# Reshaping a minibinder against a UspA domain protein

The starting design was a 63-residue minibinder that sat on its target through one strand and one helix. The target was a UspA domain-containing protein from a Clostridiales bacterium, and the sequence used may be a single domain of it.

Target sequence: MNKILIPIDQSEHSMKSFEYADQLYEKYQSEITVLNVQKKVYDGDKPADEILKRAEEYFNRREIPVVLRAEKTNDIAEKILEISEKDGFDLIIMTSHGMNAGKRLRLGSVTNKVVYHVKTPILVVK

Starting binder: MEEEEIEFIWPPRDGDEKPQRARLYVEGNNPVLEPDSPDVDPDFIPLAIELMRLLFRLRRERR

Here is the predicted structure of the unmutated complex.
Amino acid sequence: MNKILIPIDQSEHSMKSFEYADQLYEKYQSEITVLNVQKKVYDGDKPADEILKRAEEYFNRREIPVVLRAEKTNDIAEKILEISEKDGFDLIIMTSHGMNAGKRLRLGSVTNKVVYHVKTPILVVK
Amino acid sequence: MEEEEIEFIWPPRDGDEKPQRARLYVEGNNPVLEPDSPDVDPDFIPLAIELMRLLFRLRRERR
Repeated sequence: MNKILIPIDQSEHSMKSFEYADQLYEKYQSEITVLNVQKKVYDGDKPADEILKRAEEYFNRREIPVVLRAEKTNDIAEKILEISEKDGFDLIIMTSHGMNAGKRLRLGSVTNKVVYHVKTPILVVK
Repeated sequence: MEEEEIEFIWPPRDGDEKPQRARLYVEGNNPVLEPDSPDVDPDFIPLAIELMRLLFRLRRERR
């Protein structure tokens, strides 16, 4: 278990995905990348650095190295798939829902599309 | 009681159209792994076991 990818959006309110990554790091010294992907033409989302701040605080407090990455694209699921394949990730950790009720269907849609096309194992956390 | 359920999904093998799925959860004090089919790809079994151990450990730490 060398490389772990954690896609998050502004609806993320659970630390469970980070807790699983933390435990895998303890055993394998895995590289952890937390990724925020937003649509290029939609500006209703929070800035990526604000969204990624919770992950930064979680891992920094525990002295675990983390890569924070932000992307903008026309197809969020396609970008997640592209990154997971091209950068050689061994596991993707995603949540089944987020903080904003109006946004959870979109994340569920992204998760479903990623799951259907992925070549990397996925852990879905509730 | 159901808040610690996770789903583990791995890619389809050559010729398969659907990814394989397993549910992982804790029932009482017992970790449970429920695959959707009996022919789980052996390349992913060690990871599924590791995830099951993590789920059980995290539940114990929350008690």

The binder's first strand paired with a target strand, with backbone hydrogen bonds from Glu7 to target Val124 and from Ile9 to target Ile122. Binder Ile6 lay against target Tyr20, Leu123 and Val125, while binder Phe8, Phe44 and Leu47 gathered around target Pro121. Further along the binder's helix, Leu54 and Leu58 met a target helix, and Glu50, Arg57 and Arg62 formed salt bridges with target Lys27, Glu26 and Glu19, respectively.

All the structures and outcomes here were predicted by computation, and none was measured. At each step a script made one or more replacements in the parent, meaning the best design up to that point.

## Step 1: D36L

Replacing the binder's loop residue Asp36 with leucine gave a design inferior by the score. Neither side chain kept a steady contact with the target. Elsewhere, binder Glu5 gained a salt bridge to target Lys126 and binder Leu55 settled against target Tyr20, so the contacts did not account for the decline.

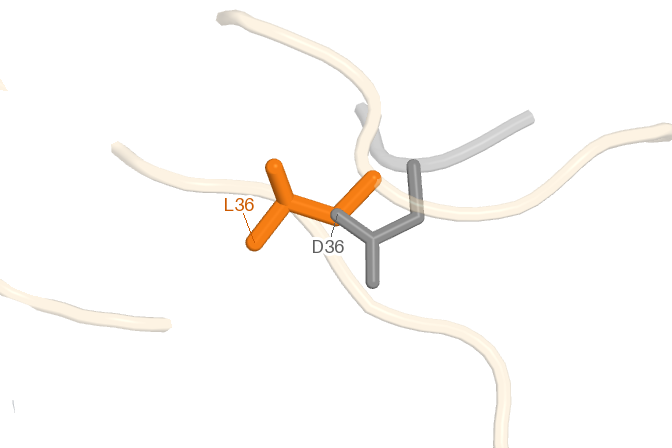
D36L, with the old binder laid onto the new pose, the old side chain gray and the new one orange; target residues, blue in close-ups, are too distant to appear here. These views use one predicted model apiece and draw its polar contacts as dashes; the text follows the consensus of the predictions, so the two can differ.

## Step 2: L51R

With L51R, in the binder's helix, the modelled interface deteriorated sharply. Leu51 had rested on target Leu123, whereas the arginine variant could not be placed on the target with confidence. The likely difficulty was a long, charged side chain in a hydrophobic spot, where it would shed water without finding a compensating partner.

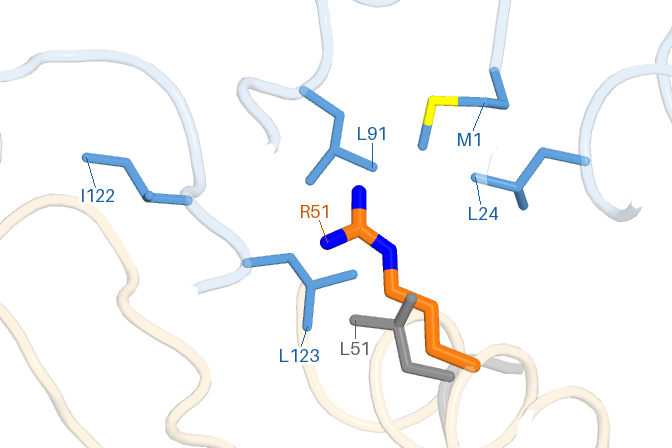
L51R, with the variant laid onto the parent's pose near target Met1, Leu24, Leu91, Ile122 and Leu123.

## Step 3: R53H

The helix replacement R53H left the design about level with the parent, which was retained. Binder Arg53 had stood near target Lys27, two positive charges together, and histidine removed that pairing without making a lasting contact of its own. The repulsion had probably cost little, as is common for flexible side chains in solvent.

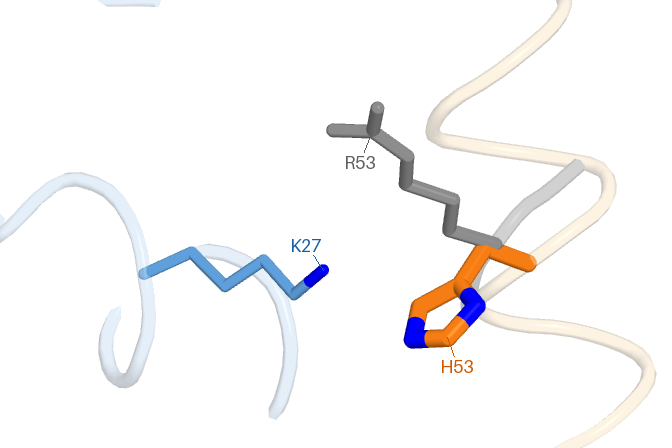
R53H, shown with target Lys27.

## Step 4: L55R

L55R, another helix replacement, was far inferior by the score. Binder Leu55 had only grazed target Tyr20, yet with arginine there the prediction found no reliable binding arrangement. So light a contact hardly explained the size of the loss. The leucine may also have supported the binder's own packing beside the interface.

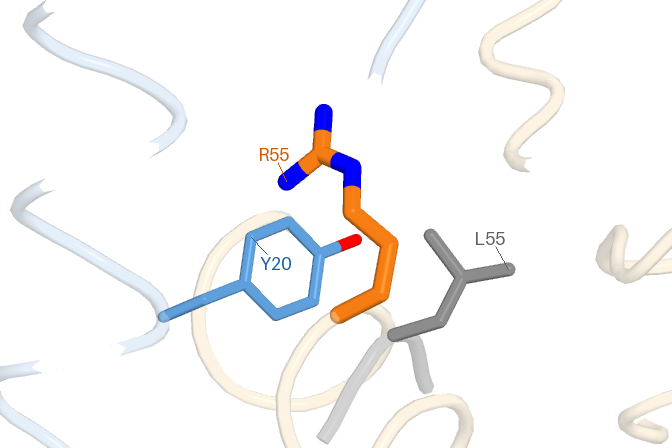
L55R, shown with target Tyr20.

## Step 5: E3D, R21W, E50K and L54Y

The modelled interface deteriorated when E3D, R21W, E50K and L54Y were made together. Near the binder's N-terminus, Asp3 lost a glancing contact with target Lys126, while Trp21, on the second strand, gained packing against target Arg104, Leu107 and Val115.

In the binder's helix, Lys50 gave up the salt bridge to target Lys27 and lay against target Tyr28. Tyr54 touched target Lys27 instead of the Tyr20, Gln23 and Leu24 patch that leucine had covered. Binder Leu51 also left target Leu123, and binder Arg57 lost its polar bonds to target Gln23 and Glu26. A poorly seated helix plausibly outweighed the tryptophan's gains, though no single replacement could be blamed.

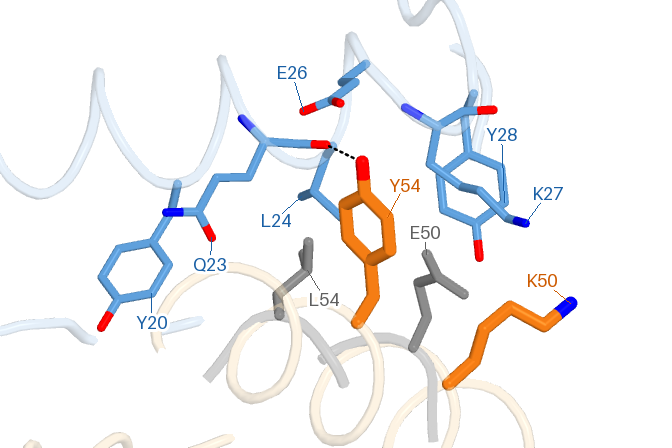
L54Y and E50K, shown with target Tyr20, Gln23, Leu24, Glu26, Lys27 and Tyr28.

## Step 6: R21K, E50D and R62I

The combination of R21K, E50D and R62I proved inferior by the score. None of the new side chains engaged the target consistently. Aspartate kept the charge of binder Glu50 but, one carbon shorter, did not hold target Lys27 in this model. Isoleucine ended binder Arg62's proximity to the like-charged target Lys16, but also its salt bridge to target Glu19. The lost ion pairs were a reasonable, unproven explanation.

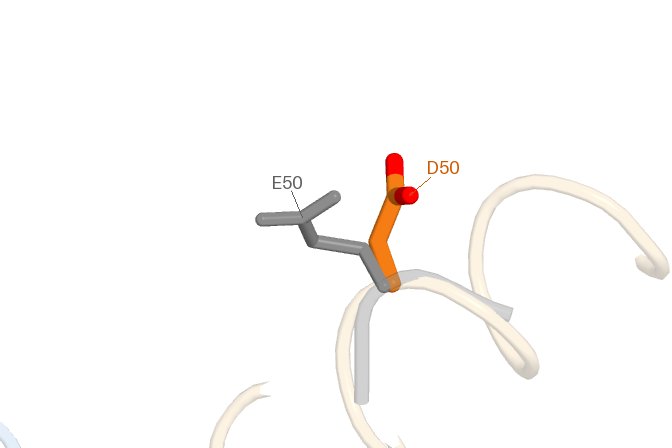
E50D, with the old binder laid onto the new pose and no target residue near enough to draw.

## Step 7: I6V, E7Q, R21W and L54V

With I6V, E7Q, R21W and L54V, the modelled interface improved, and all four were carried forward. The smaller valines preserved their predecessors' contacts: binder Val6 with target Tyr20, Leu123 and Val125, and binder Val54 with target Tyr20, Gln23 and Leu24. Binder Gln7 kept the backbone bond to target Val124 and added packing against the target loop at Arg104 and Leu105. Binder Trp21 again covered target Arg104, Leu107 and Val115.

This time the helix gained contacts, with Glu50, Leu55 and Leu58 meeting target Tyr28, Tyr20 and Glu19, respectively. The set seemed to extend the interface onto the loop while keeping the helix seated, although its members' contributions could not be separated.

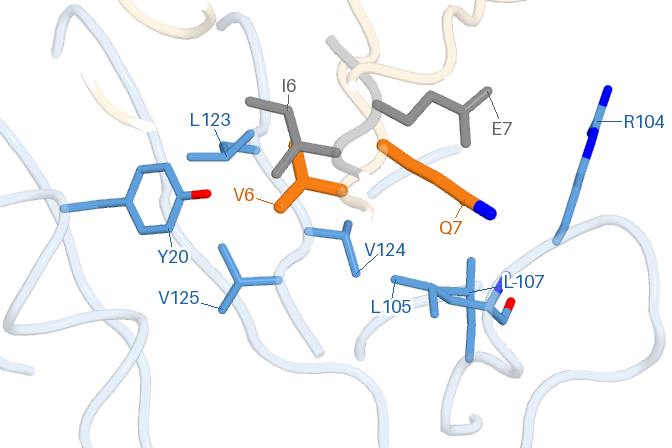
I6V and E7Q, shown with target Tyr20, Arg104, Leu105, Leu107, Leu123, Val124 and Val125.

## Step 8: K18E, D36L and R59E

Adding K18E, D36L and R59E produced a design superior by the score, and it became the parent. Binder Glu18, in a loop, just brushed target Tyr116, and Glu59, in the helix, had no regular partner. Binder Asp36 had by now acquired a salt bridge to target Arg104, which leucine exchanged for packing against target Lys103 and Arg104. Both basic residues have hydrocarbon stems on which a leucine can rest. Binder Gln7 also gained a hydrogen bond to the backbone of target Leu105, while binder Pro11 left target Pro121.

D36L alone had been unfavorable in step 1. It may have become useful once the target loop was within reach, or the two glutamates may have supplied the benefit.

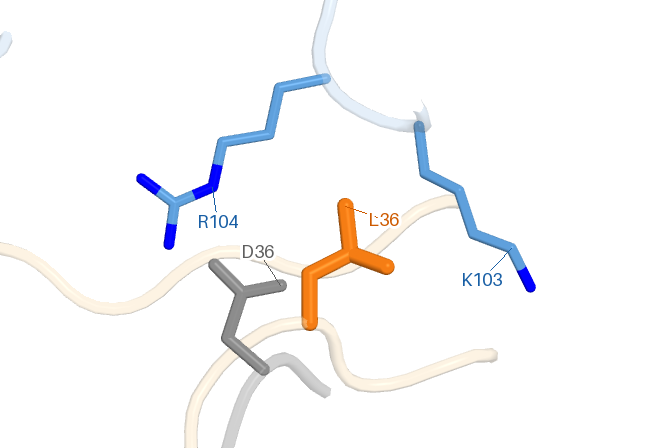
D36L, shown with target Lys103 and Arg104.

## Step 9: L58K

L58K, late in the binder's helix, made the modelled interface deteriorate. Leucine had spanned target Glu19, Tyr20 and Gln23. Lysine kept only Gln23 and formed a salt bridge with target Glu26. Some polar contacts appeared elsewhere, but binder Leu51 came away from target Leu123. The new ion pair apparently did not repay the lost hydrophobic packing.

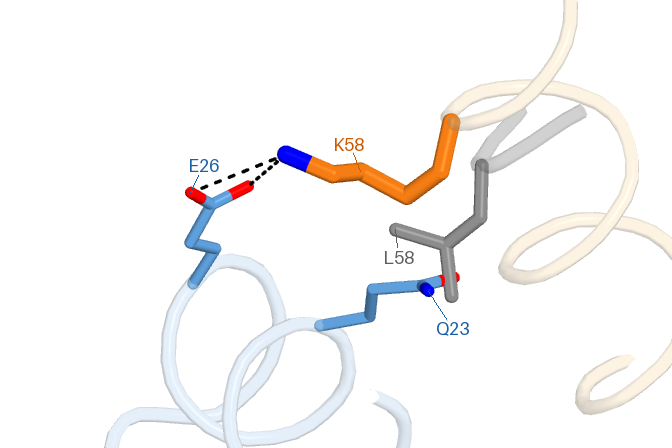
L58K, with the old binder laid onto the new pose beside target Gln23 and Glu26.

## Step 10: W10A, P31A and L47Q

The variant carrying W10A, P31A and L47Q was inferior by the score. Binder Trp10, on the first strand, had leaned on target Pro121, and binder Leu47, in the helix, on target Met1 and Pro121. Neither successor maintained those contacts. Position 31, on the binder's third strand, had no stable target contact in either form. Uncovering the target proline was the most evident loss, though an effect of P31A on the fold could not be excluded.

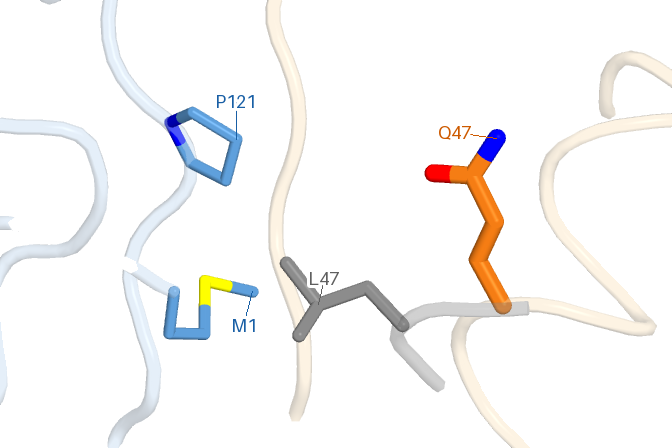
L47Q, shown with target Met1 and Pro121.

## Step 11: M1G

M1G, at the binder's N-terminus, was superior by the score and passed into the new parent. Neither methionine nor glycine made a persistent contact with the target, so the contacts offered no explanation for the gain.

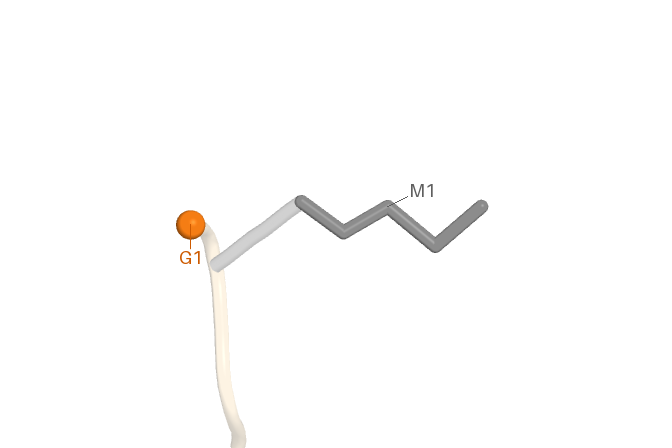
M1G, with no target residue near enough to draw.

## Step 12: W10A

When W10A was made alone, the modelled interface deteriorated. Alanine scarcely reached target Pro121, where the binder's tryptophan had been packed, and binder Glu4 lost its packing against target Lys16. Gains elsewhere, including a salt bridge from binder Glu18 to target Arg104, did not compensate. Aromatic faces associate well with proline rings, which may be why the tryptophan mattered.

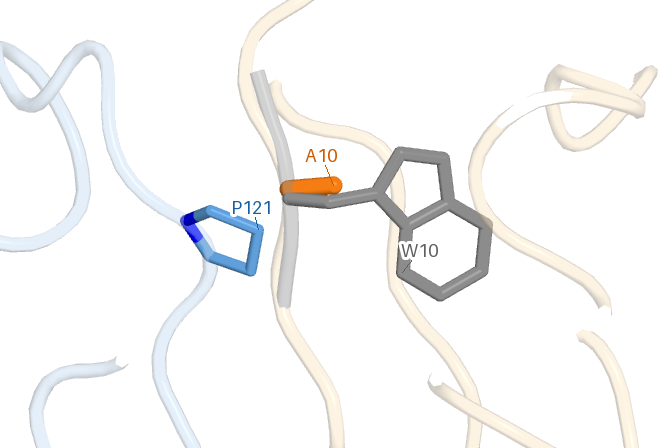
W10A, shown with target Pro121.

## Step 13: W10F

W10F, which put a smaller aromatic ring at the same position, came out inferior by the score. Phenylalanine still lay against target Pro121, although binder Glu4 again lost its packing with target Lys16. Simply touching the proline therefore seemed insufficient. The broader indole may have covered it better or helped to position the binder's strand.

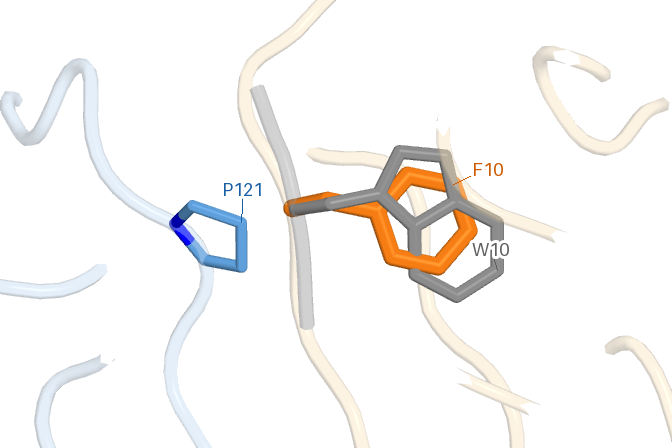
W10F, shown with target Pro121.

## Step 14: L55I

The modelled interface deteriorated with L55I. Both isomers contacted target Tyr20, and the lost packing between binder Glu4 and target Lys16 came with several new hydrogen bonds, so the contacts gave no clear cause. Isoleucine branches closer to the backbone and is somewhat less comfortable in a helix. Together with L55R, this suggested that shape mattered here as well as hydrophobicity.

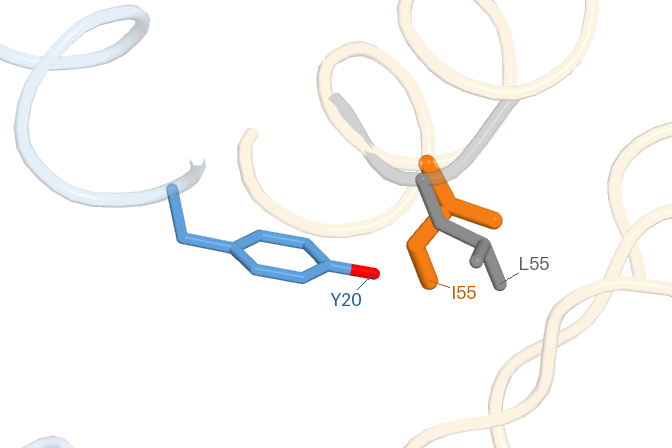
L55I, shown with target Tyr20.

## Step 15: L36F, E50D, R53Q and L55F

Made together, L36F, E50D, R53Q and L55F were far inferior by the score. Binder Phe36 still met target Lys103 and Arg104, and binder Phe55 still met target Tyr20. Unlike in step 6, binder Asp50 held the salt bridge to target Lys27, and it added a hydrogen bond to target Tyr28. Binder Gln53 removed a positive charge from beside that lysine.

Binder Arg23 and Glu34 did lose their packing against target Lys103, as did binder Glu4 against target Lys16, but these changes seemed modest for so large a fall. Crowding by the phenylalanines was one possibility that this step could not isolate.

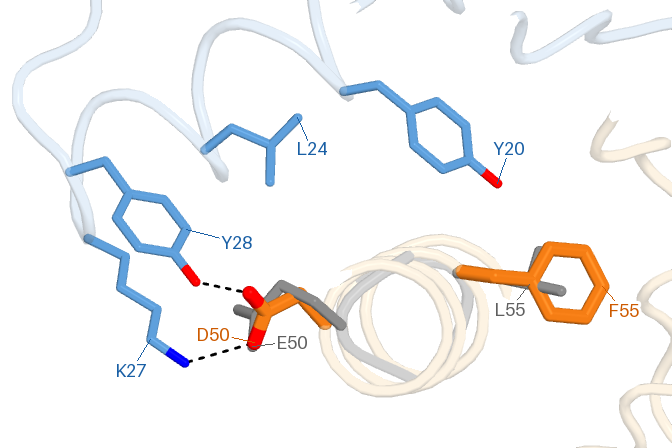
E50D and L55F, shown with target Tyr20, Leu24, Lys27 and Tyr28.

## Step 16: Q7T

After Q7T, in the binder's first strand, the modelled interface deteriorated. The parent's glutamine had hydrogen-bonded to the backbone of target Lys103 and Leu105 and rested on target Arg104. Threonine retained only the strand pairing with target Val124 and the packing against target Leu105. Binder Trp21 also came off target Arg104, and binder Glu34 and Leu36 stopped packing against target Lys103. Threonine was probably too short to hold the loop where these neighbors could use it.

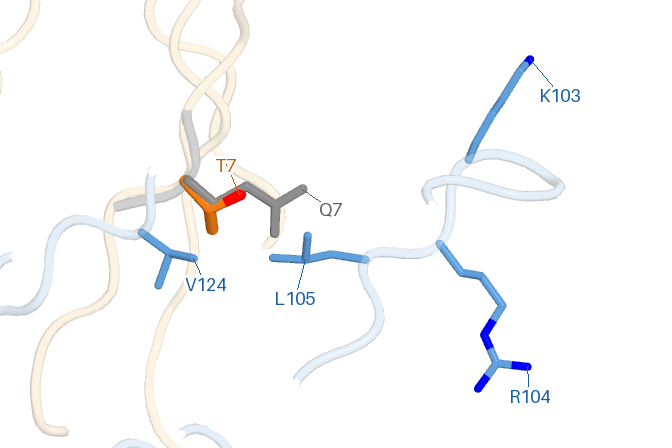
Q7T, shown with target Lys103, Arg104, Leu105 and Val124.

## The final design

The best design was the parent established in step 11, carrying M1G, I6V, E7Q, K18E, R21W, D36L, L54V and R59E. It was far superior to the start by the score, and its interface was predicted with confidence.

Final binder: GEEEEVQFIWPPRDGDEEPQWARLYVEGNNPVLEPLSPDVDPDFIPLAIELMRVLFRLERERR

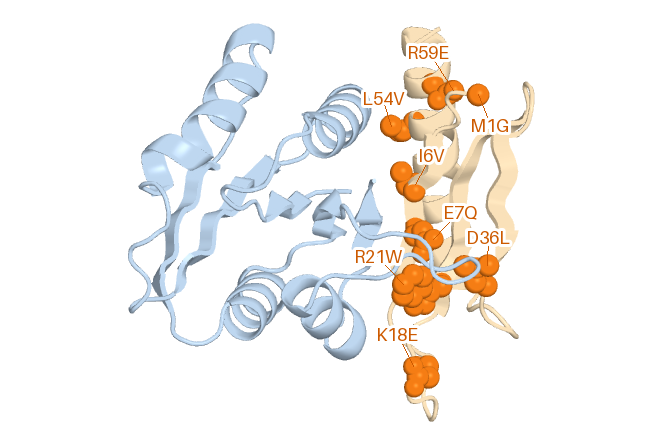
The whole final complex, with the target pale blue, the binder pale orange and the side chains that differ from the start as orange spheres.

## What this target wants from a binder

The predictions favored a binder strand paired with target Ile122 and Val124, with a branched hydrophobic residue at binder position 6. Around target Pro121 they favored a nonpolar cluster of binder Phe8, Trp10, Phe44 and Leu47, with tryptophan preferred over both alanine and phenylalanine at position 10. At the target loop from Lys103 to Leu107, the preferred arrangement had binder Gln7 reaching the backbone, flanked by Trp21 and Leu36, though those two were only ever adopted alongside other replacements.

Along the binder's helix, the models favored aliphatic side chains facing target Leu123 and Tyr20: leucine at 51, 55 and 58, and valine or leucine at 54. Charge was best kept to the rim, where binder Glu50, Arg57 and Arg62 paired with target Lys27, Glu26 and Glu19. The predictions argued against putting positive charges in place of those three leucines, altering the shape of Leu55, or shortening Gln7 or Trp10, even when a new salt bridge or hydrogen bond appeared in exchange.